User: The target is the C-terminal domain-type protein from Nocardioides related to Activator of Hsp90 ATPase homologue 1/2, and the binder is a nanobody.

Target sequence: MDPHRHVVALDVDAATAFEVFTERISEWWPEAYSPDPDAFDGVRIEPRVGGLVVMTDIHGDELVLGEVTAWDPGTTYAQTWTLTQDPDSPSSLTVRFADTDTGSEVVVEHGGWHEGNVAHRDKFGDWPLILERFAFVSGT

Starting nanobody: EVQLVESGGGLVQAGESLRLSCAASGSIADAERVGWYRQPPGKQREGVAAISSEGYLLYAESVKGRFAISKANAKNTVYLQMNSLRPEDTAVYYCKVHKETNFYWGQGTQVTVSS

In silico complex, binder last:
């Protein structure tokens, strides 16, 4: 099953886009895409291969939603994905960044679908709305 | 090429309202994004509000409930209604349009809110 693939044009460079996507994810991740929107407190990414991707609530409770599989600042970020899925059958997210004449281009692919998890693939139709927030926070 | 001209800025007292306008020299009906950014004194430029091509509205947390963005496609104009203004809203406000593969900025309009 093919990945969900989205291309986002930004008027900031790829290094800045990488920072906004990773270090500043808590500024743009929508609370509606959390287990309890009223309690949502943020998302953080540990900046290294093997680092955890963690969602927190206002009570200090944490939910691991993935593990970093690539960390190449300004070029590639990748992680496993378990939010709304069985932790034993994760999907994957790969984000590629490239400079362009007018700023940068960011390609987001949510894939890694196979027989054990493909039933969850159709839950992820809202990436375009989520990525509008990413673009807004980047200054685009 | 699209040129953008902001107007409606000025000096106001805290708690008052202003409406900014951004007149575009070409169509904005099919723009991927139209929006307002601001640069407070001594700070980096920050997003205030935006409208996507599908009509999705985006606001900075600091302005939610006080500011409202709209556009009038027939007039090629983007508006920002700013209510309950605070001194921290003092900034140069810029209009921005993302259309096709290009990004266009206005020259900015000063908003100053005194206590």
């Amino acid at each position: 099953m093919d990945p969900h693939r989205h291309v986002v044009a930004l008027d900031v460079d790829a290094a800045t886009a990488f920072e906004v996507f990773t270090e500043r994810i808590s500024e743009w991740w929508p609370e509606a895409y959390s287990p309890d929107p009223d309690a949502f407190d943020g998302v953080r990414i540990e900046p290294r291969v093997g680092g955890l991707v963690v969602m927190t609530d206002i009570h200090g409770d944490e939910l691991v939603l993935g593990e970093v599989t690539a960390w190449d600042p300004g070029t590639t970020y990748a992680q496993t994905w378990t939010l709304t899925q069985d932790p034993d059958s994760p999907s994957s997210l790969t984000v590629r960044f490239a400079d362009t004449d007018t700023g940068s281009e960011v390609v987001v692919e949510h894939g890694g679908w196979h027989e054990g998890n493909v039933a969850h693939r159709d839950k992820f139709g809202d990436w375009p709305l989520i990525l509008e927030r990413f673009a807004f926070v980047s200054g685009t | 090429e699209v040129q953008l001209v902001e107007s409606g800025g000025g000096l106001v007292q805290a708690g008052e309202s202003l409406r900014l306008s951004c007149a575009a020299s070409g169509s904005i009906a099919d723009a991927e994004r139209v929006g307002w950014y601001r640069q407070p004194p001594g700070k980096q430029r920050e997003g205030v509000a935006a409208i996507s091509s599908e009509g999705y509205l985006l606001y900075a947390e600091s302005v939610k409930g006080r500011f409202a963005i709209s556009k009038a496609n027939a007039k090629n104009t983007v508006y920002l209604q700013m209510n309950s203004l605070r001194p921290e809203d003092t900034a140069v406000y810029y209009c921005k349009v993302h259309k096709e593969t290009n990004f266009y900025w206005g020259q900015g309009t000063q908003v100053t809110v005194s206590s």

Where is the site?

Reply: It spans the target's helical residues L129, E132, R133, A135 and F136, strand residues A9 and L10, and loop residues D11, T102, G139 and T140. Numbering runs sequentially along each chain, without an antibody scheme. Every structure and binding change here is a computed prediction, not an observation.

User: How does R33K, in the nanobody's CDR1, alter recognition of the target?

Reply: Predicted recognition worsens sharply. R33 forms a salt bridge with target E132 and hydrogen-bonds to its backbone. Lysine keeps the charge but has fewer hydrogen-bond donors. The variant has no reliable pose, so the cause is uncertain, but positive charge alone appears insufficient.

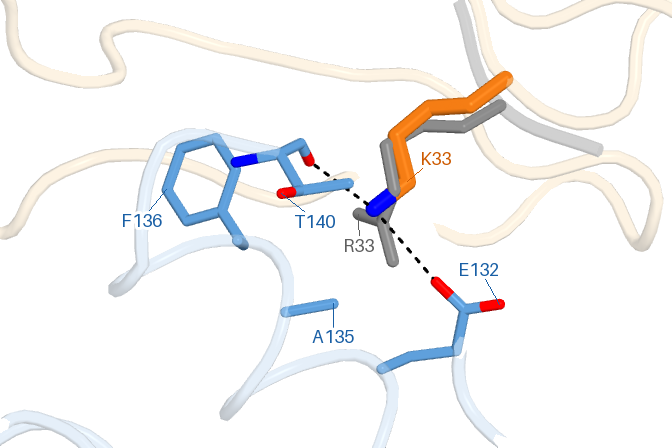
R33K near target E132, A135, F136 and T140, with the old side chain gray, the new one orange and target residues blue. Throughout, dashed lines are the polar contacts of just the one model drawn; only those that persist from model to model count as bonds in the text.

User: Is R33S an upgrade or a downgrade?

Reply: A large predicted downgrade, again without a dependable pose. Serine may be too short to replace arginine's contacts with target E132. The starting design remains the current lead.

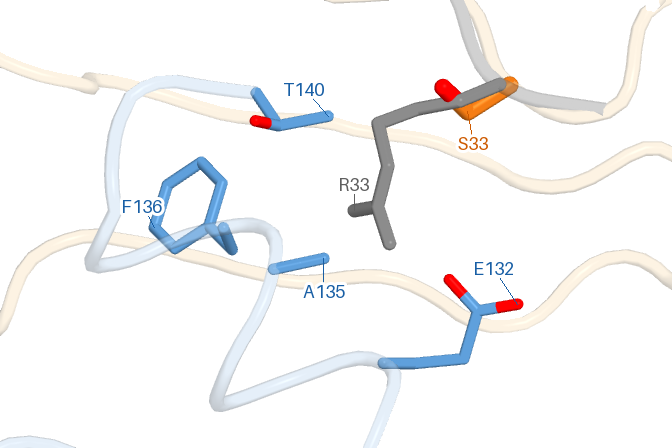
R33S laid onto the earlier design's pose, near target E132, A135, F136 and T140.

User: What is the expected outcome of R33M?

Reply: Binding is likely improved, and this becomes the current lead. Methionine gives up the salt bridge and rests against target E132. The binder's S52 gains a hydrogen bond to E132, and its Y37 gains one to the backbone of target F136. A flexible, uncharged chain may fill the space while letting neighbours supply the polar contacts.

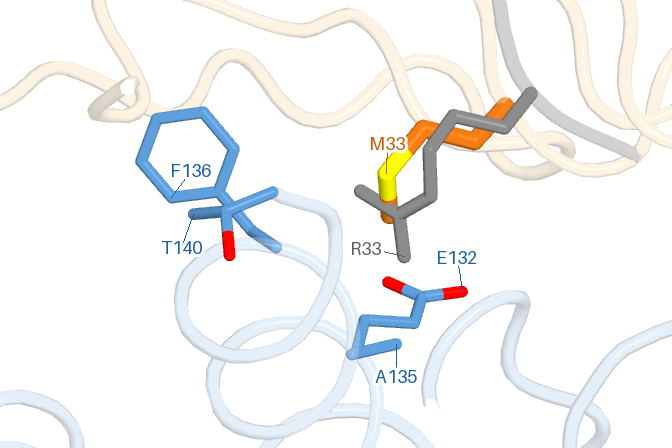
R33M near target E132, A135, F136 and T140.

User: What does F103W, in CDR3, do to recognition?

Reply: It is predicted to be much worse, so F103 stays. Phenylalanine lies against target A9, L10, D11 and T102. Tryptophan keeps the first three but loses T102. The larger ring may sit less well in this model, though that seems a small change for so large a drop.

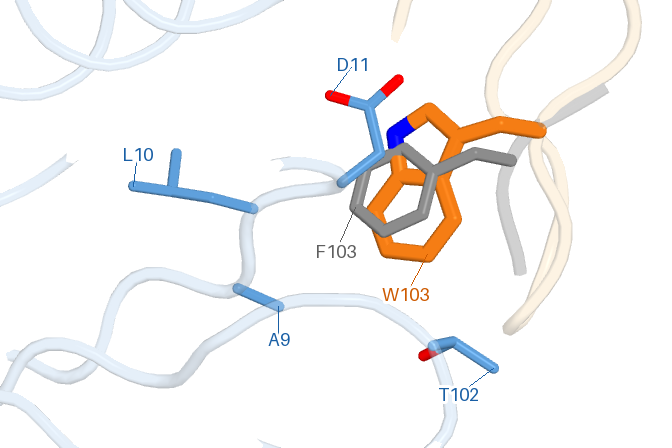
F103W beside target A9, L10, D11 and T102.

User: Is L58H, in CDR2, a step up or down?

Reply: A predicted step up, and it joins M33 in the current lead. Leucine contacts target E132, R133 and F136. Histidine keeps all three and adds a hydrogen bond to E132. Its polar ring plausibly suits a patch where charged and aromatic residues meet.

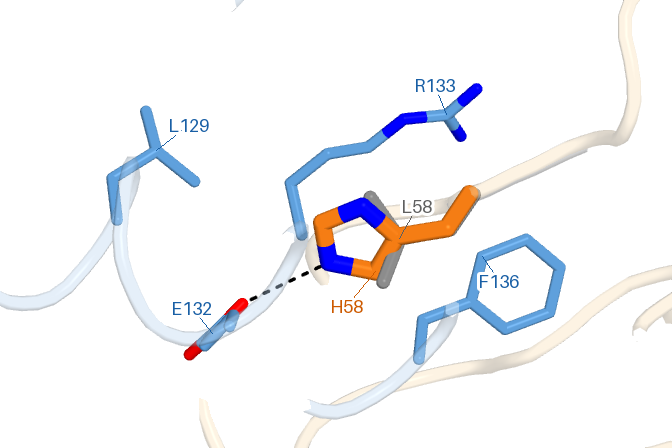
L58H beside target L129, E132, R133 and F136.

User: How is F103W expected to fare now that H58 is present?

Reply: Likely comparable to the current lead, which keeps F103. This time tryptophan reaches all four of phenylalanine's target partners, including T102. The binder's Y37 gains contact with target T140, while its W105 loses a hydrogen bond to target D11. The cost of tryptophan seems to depend on the surrounding design.

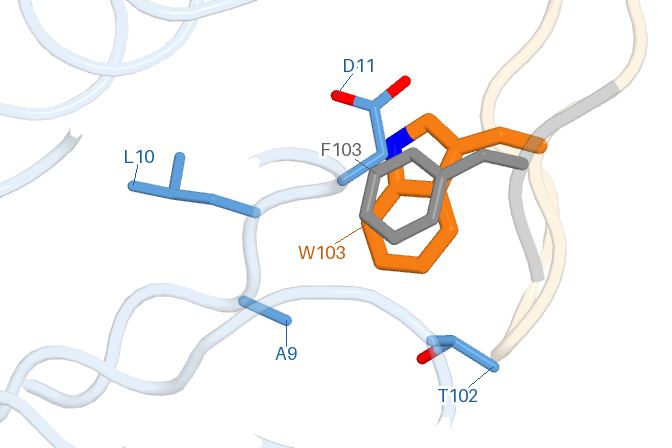
F103W beside target A9, L10, D11 and T102.

User: How does E54D, in CDR2, affect recognition?

Reply: Predicted recognition is far poorer, and the edit is dropped. E54 has no lasting contact with the target, yet shortening it to aspartate leaves no trustworthy pose. The contacts do not explain this.

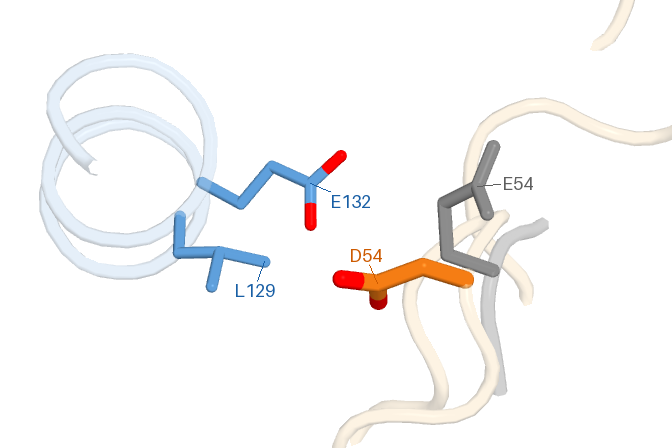
E54D near target L129 and E132.

User: Is F103Y an upgrade or a downgrade?

Reply: A steep predicted downgrade. Tyrosine hydrogen-bonds to the backbone of target A9 and L10, but no longer packs against A9 or T102, and the binder's W105 loses its bond to target D11. The added hydroxyl may shift the ring at a cost the new bonds cannot repay. F103 stays.

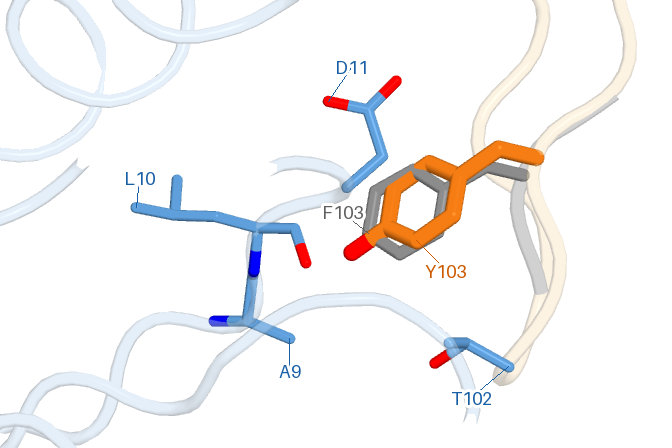
F103Y beside target A9, L10, D11 and T102.

User: What should be expected from Y56Q, in CDR2?

Reply: Binding is likely similar, and the current lead is unchanged. Glutamine leans on target L129 as tyrosine does, although the binder's S52 stops packing against target E132. An aromatic ring appears unnecessary here.

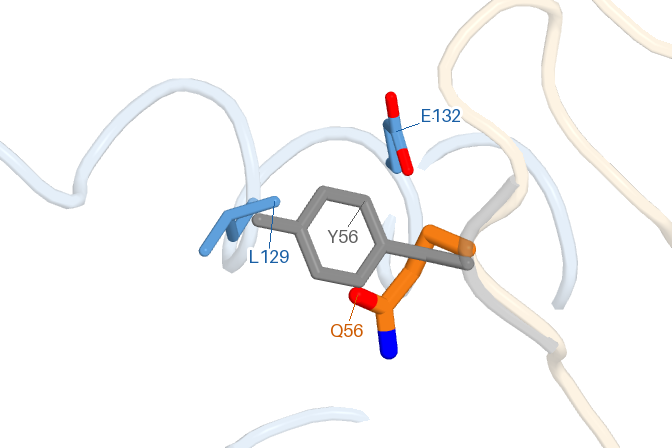
Y56Q beside target L129 and E132.

User: How does Y56N change recognition?

Reply: Predicted recognition improves, and the current lead now carries M33, N56 and H58. Asparagine keeps tyrosine's contact with target L129 and also nestles against E132, hydrogen-bonding to it. One carbon shorter than glutamine, it seems to place its amide better for that acidic partner.

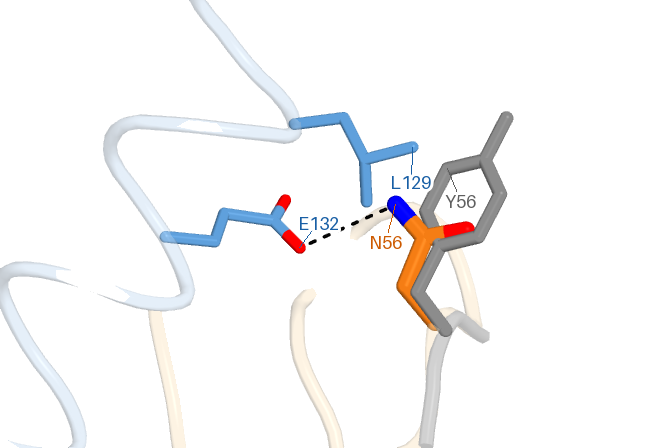
Y56N beside target L129 and E132.

User: With N56 in place, is E54D an upgrade or a downgrade?

Reply: Neither; it is a predicted sideways move and is not kept. E54 only grazes target E132, and aspartate puts its negative charge close to that residue's own. The binder's M33 gains contact with target F136, while its R45 loses a hydrogen bond to the backbone of target T140. These changes do not explain why the edit is tolerated only now.

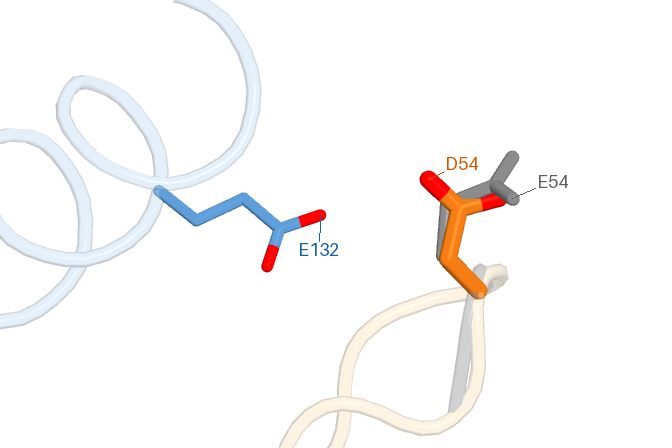
E54D near target E132.

User: What is the outlook for T101L, in CDR3?

Reply: Likely comparable to the current lead, so T101 stays. Threonine just brushes target T102. Leucine hydrogen-bonds to it through the binder's backbone, which needs no particular side chain. Meanwhile the backbone of binder Y59 loses its bond to target R133, perhaps cancelling the gain.

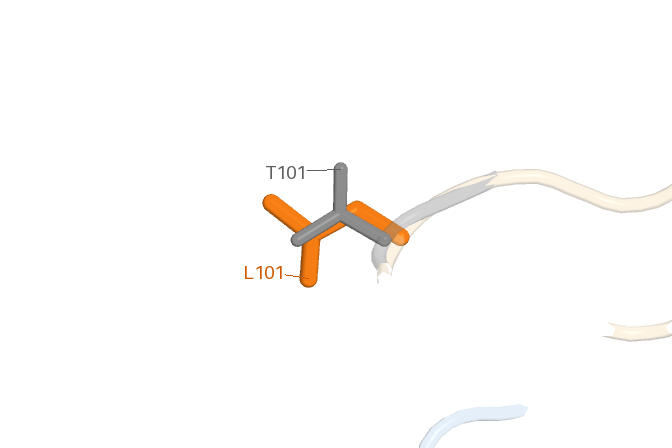
T101L, with no target residue close enough to be drawn.

User: What does H58F do to recognition?

Reply: It worsens in the prediction, so H58 stays. Phenylalanine keeps contact with target E132, R133 and F136 and adds L129, but cannot hydrogen-bond to E132. The binder's M33 and Y37 gain contacts with target F136 and T140 respectively, while its N56 stops packing against E132 and its Y59 loses the bond to R133. Since histidine also beats leucine, its polarity probably matters more than extra hydrophobic contact.

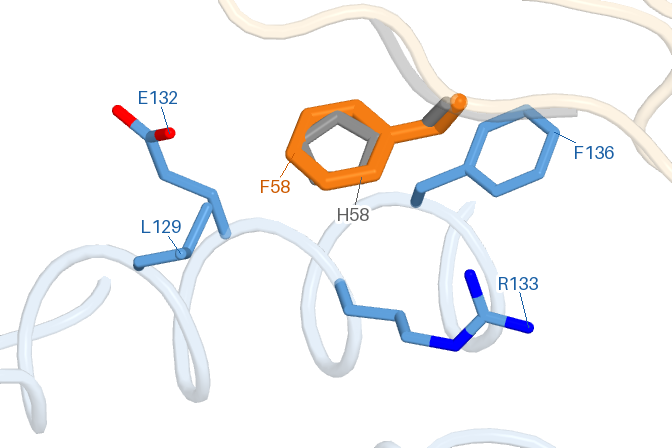
H58F beside target L129, E132, R133 and F136.

User: Is M33Y a gain or a loss?

Reply: A predicted loss, and M33 is retained. Methionine lies against target E132, whereas tyrosine contacts F136 instead. The rigid ring may be unable to follow the path of methionine's flexible chain.

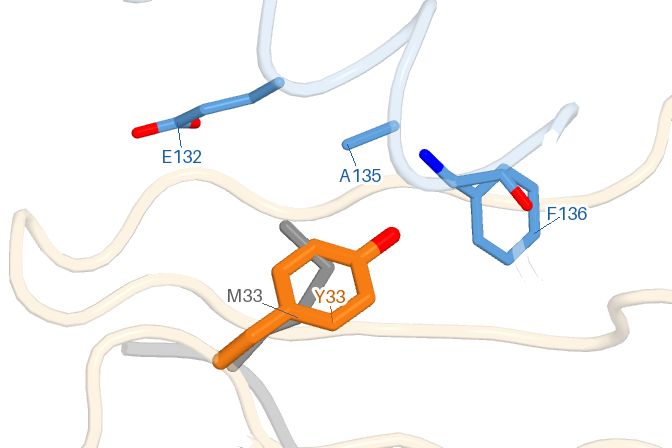
M33Y beside target E132, A135 and F136.

User: What is the expected result of N56G?

Reply: Binding is likely impaired relative to the current lead. Without a side chain, the position loses target L129 and the hydrogen bond to E132, which it now hardly reaches. That suggests asparagine contributes more than just being smaller than tyrosine.

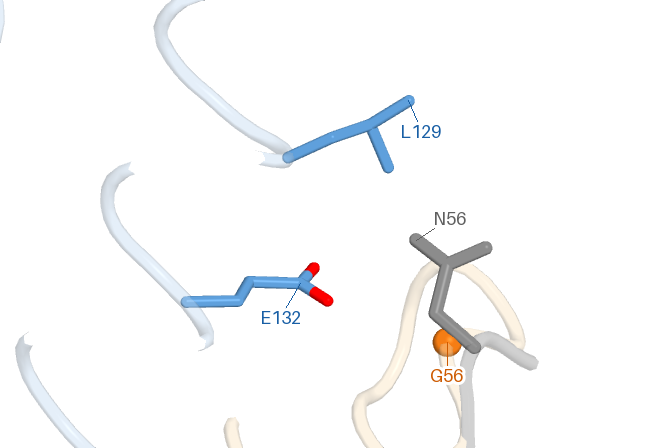
N56G near target L129 and E132.

User: How does N56W alter recognition?

Reply: Predicted recognition worsens greatly, so N56 stays. Tryptophan covers target P128 as well as L129 and E132, but asparagine's hydrogen bond disappears, and the binder's S52 stops packing against E132. Tyrosine is tolerated here without that bond, so tryptophan's greater bulk may add to the penalty.

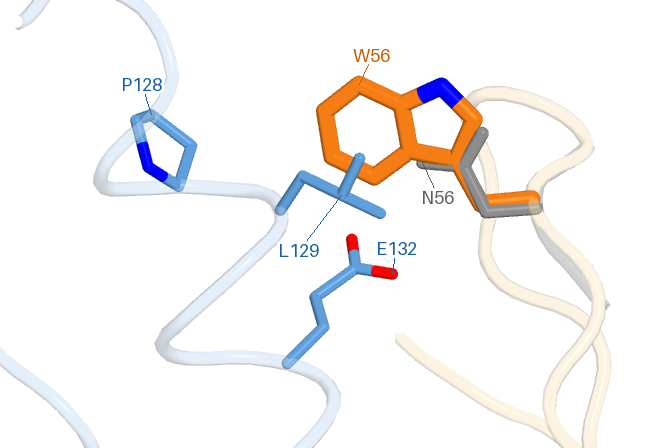
N56W beside target P128, L129 and E132.

User: Is K96N, in CDR3, an upgrade or a downgrade?

Reply: A predicted downgrade, and it is discarded. Lysine forms a salt bridge with target D11, while the shorter, neutral asparagine holds no consistent contact. Losing both reach and charge is the likely reason.

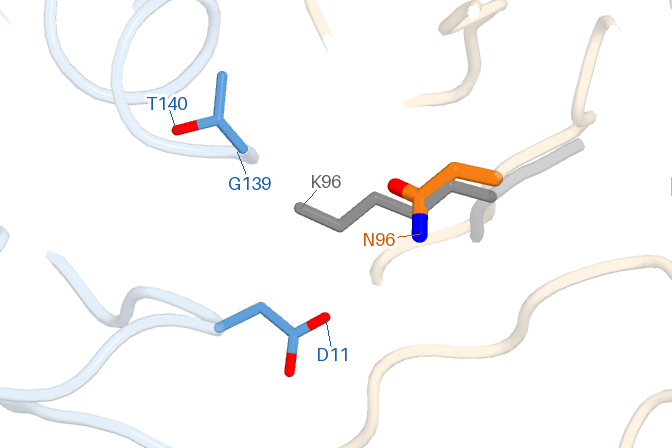
K96N near target D11, G139 and T140.

User: And the expected outcome of K96R?

Reply: Likely comparable to the current lead, which keeps K96. Arginine preserves the salt bridge with target D11, and the binder's M33 picks up contact with target F136. Either long, positive side chain appears to serve.

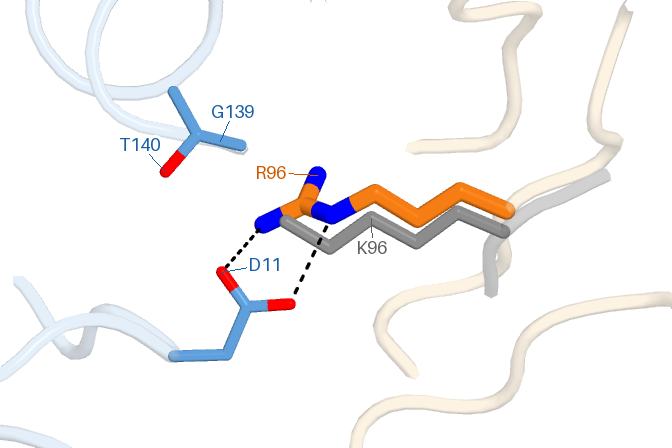
K96R near target D11, G139 and T140.

User: Which design is best overall?

Reply: The one carrying R33M, Y56N and L58H. It is predicted to bind far better than the start, and its interface is modelled with confidence.

Final nanobody: EVQLVESGGGLVQAGESLRLSCAASGSIADAEMVGWYRQPPGKQREGVAAISSEGNLHYAESVKGRFAISKANAKNTVYLQMNSLRPEDTAVYYCKVHKETNFYWGQGTQVTVSS

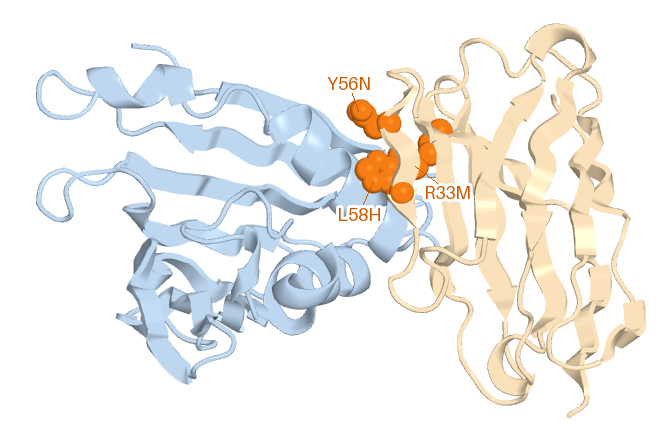
The final complex, with the target pale blue, the binder pale orange and the side chains that differ from the start as orange spheres.

User: What does this target want from a binder?

Reply: The predictions favor surrounding target E132 with uncharged side chains that fit it closely. On the binder, that means a flexible methionine at 33, a short amide at 56 and a polar ring at 58, with S52, N56 and H58 all hydrogen-bonding to E132. N56 also contacts target L129, and H58 contacts R133 and F136.

At the other part of the site, they favor a long positive side chain at binder position 96 for target D11, and phenylalanine at 103 against target A9, L10, D11 and T102. The binder's unedited Y37, R45, A50, Y59 and W105 add contacts with target F136, G139, T140, R133 and D11, though no trial tests them directly.

The predictions argue against lysine, serine or tyrosine at 33, glycine or tryptophan at 56, purely hydrophobic residues at 58, asparagine at 96 and tyrosine at 103. F103W and E54D are at best neutral and can be very costly. More contact is not enough in itself: the favored edits all come with new hydrogen bonds to E132 while keeping the packing around it.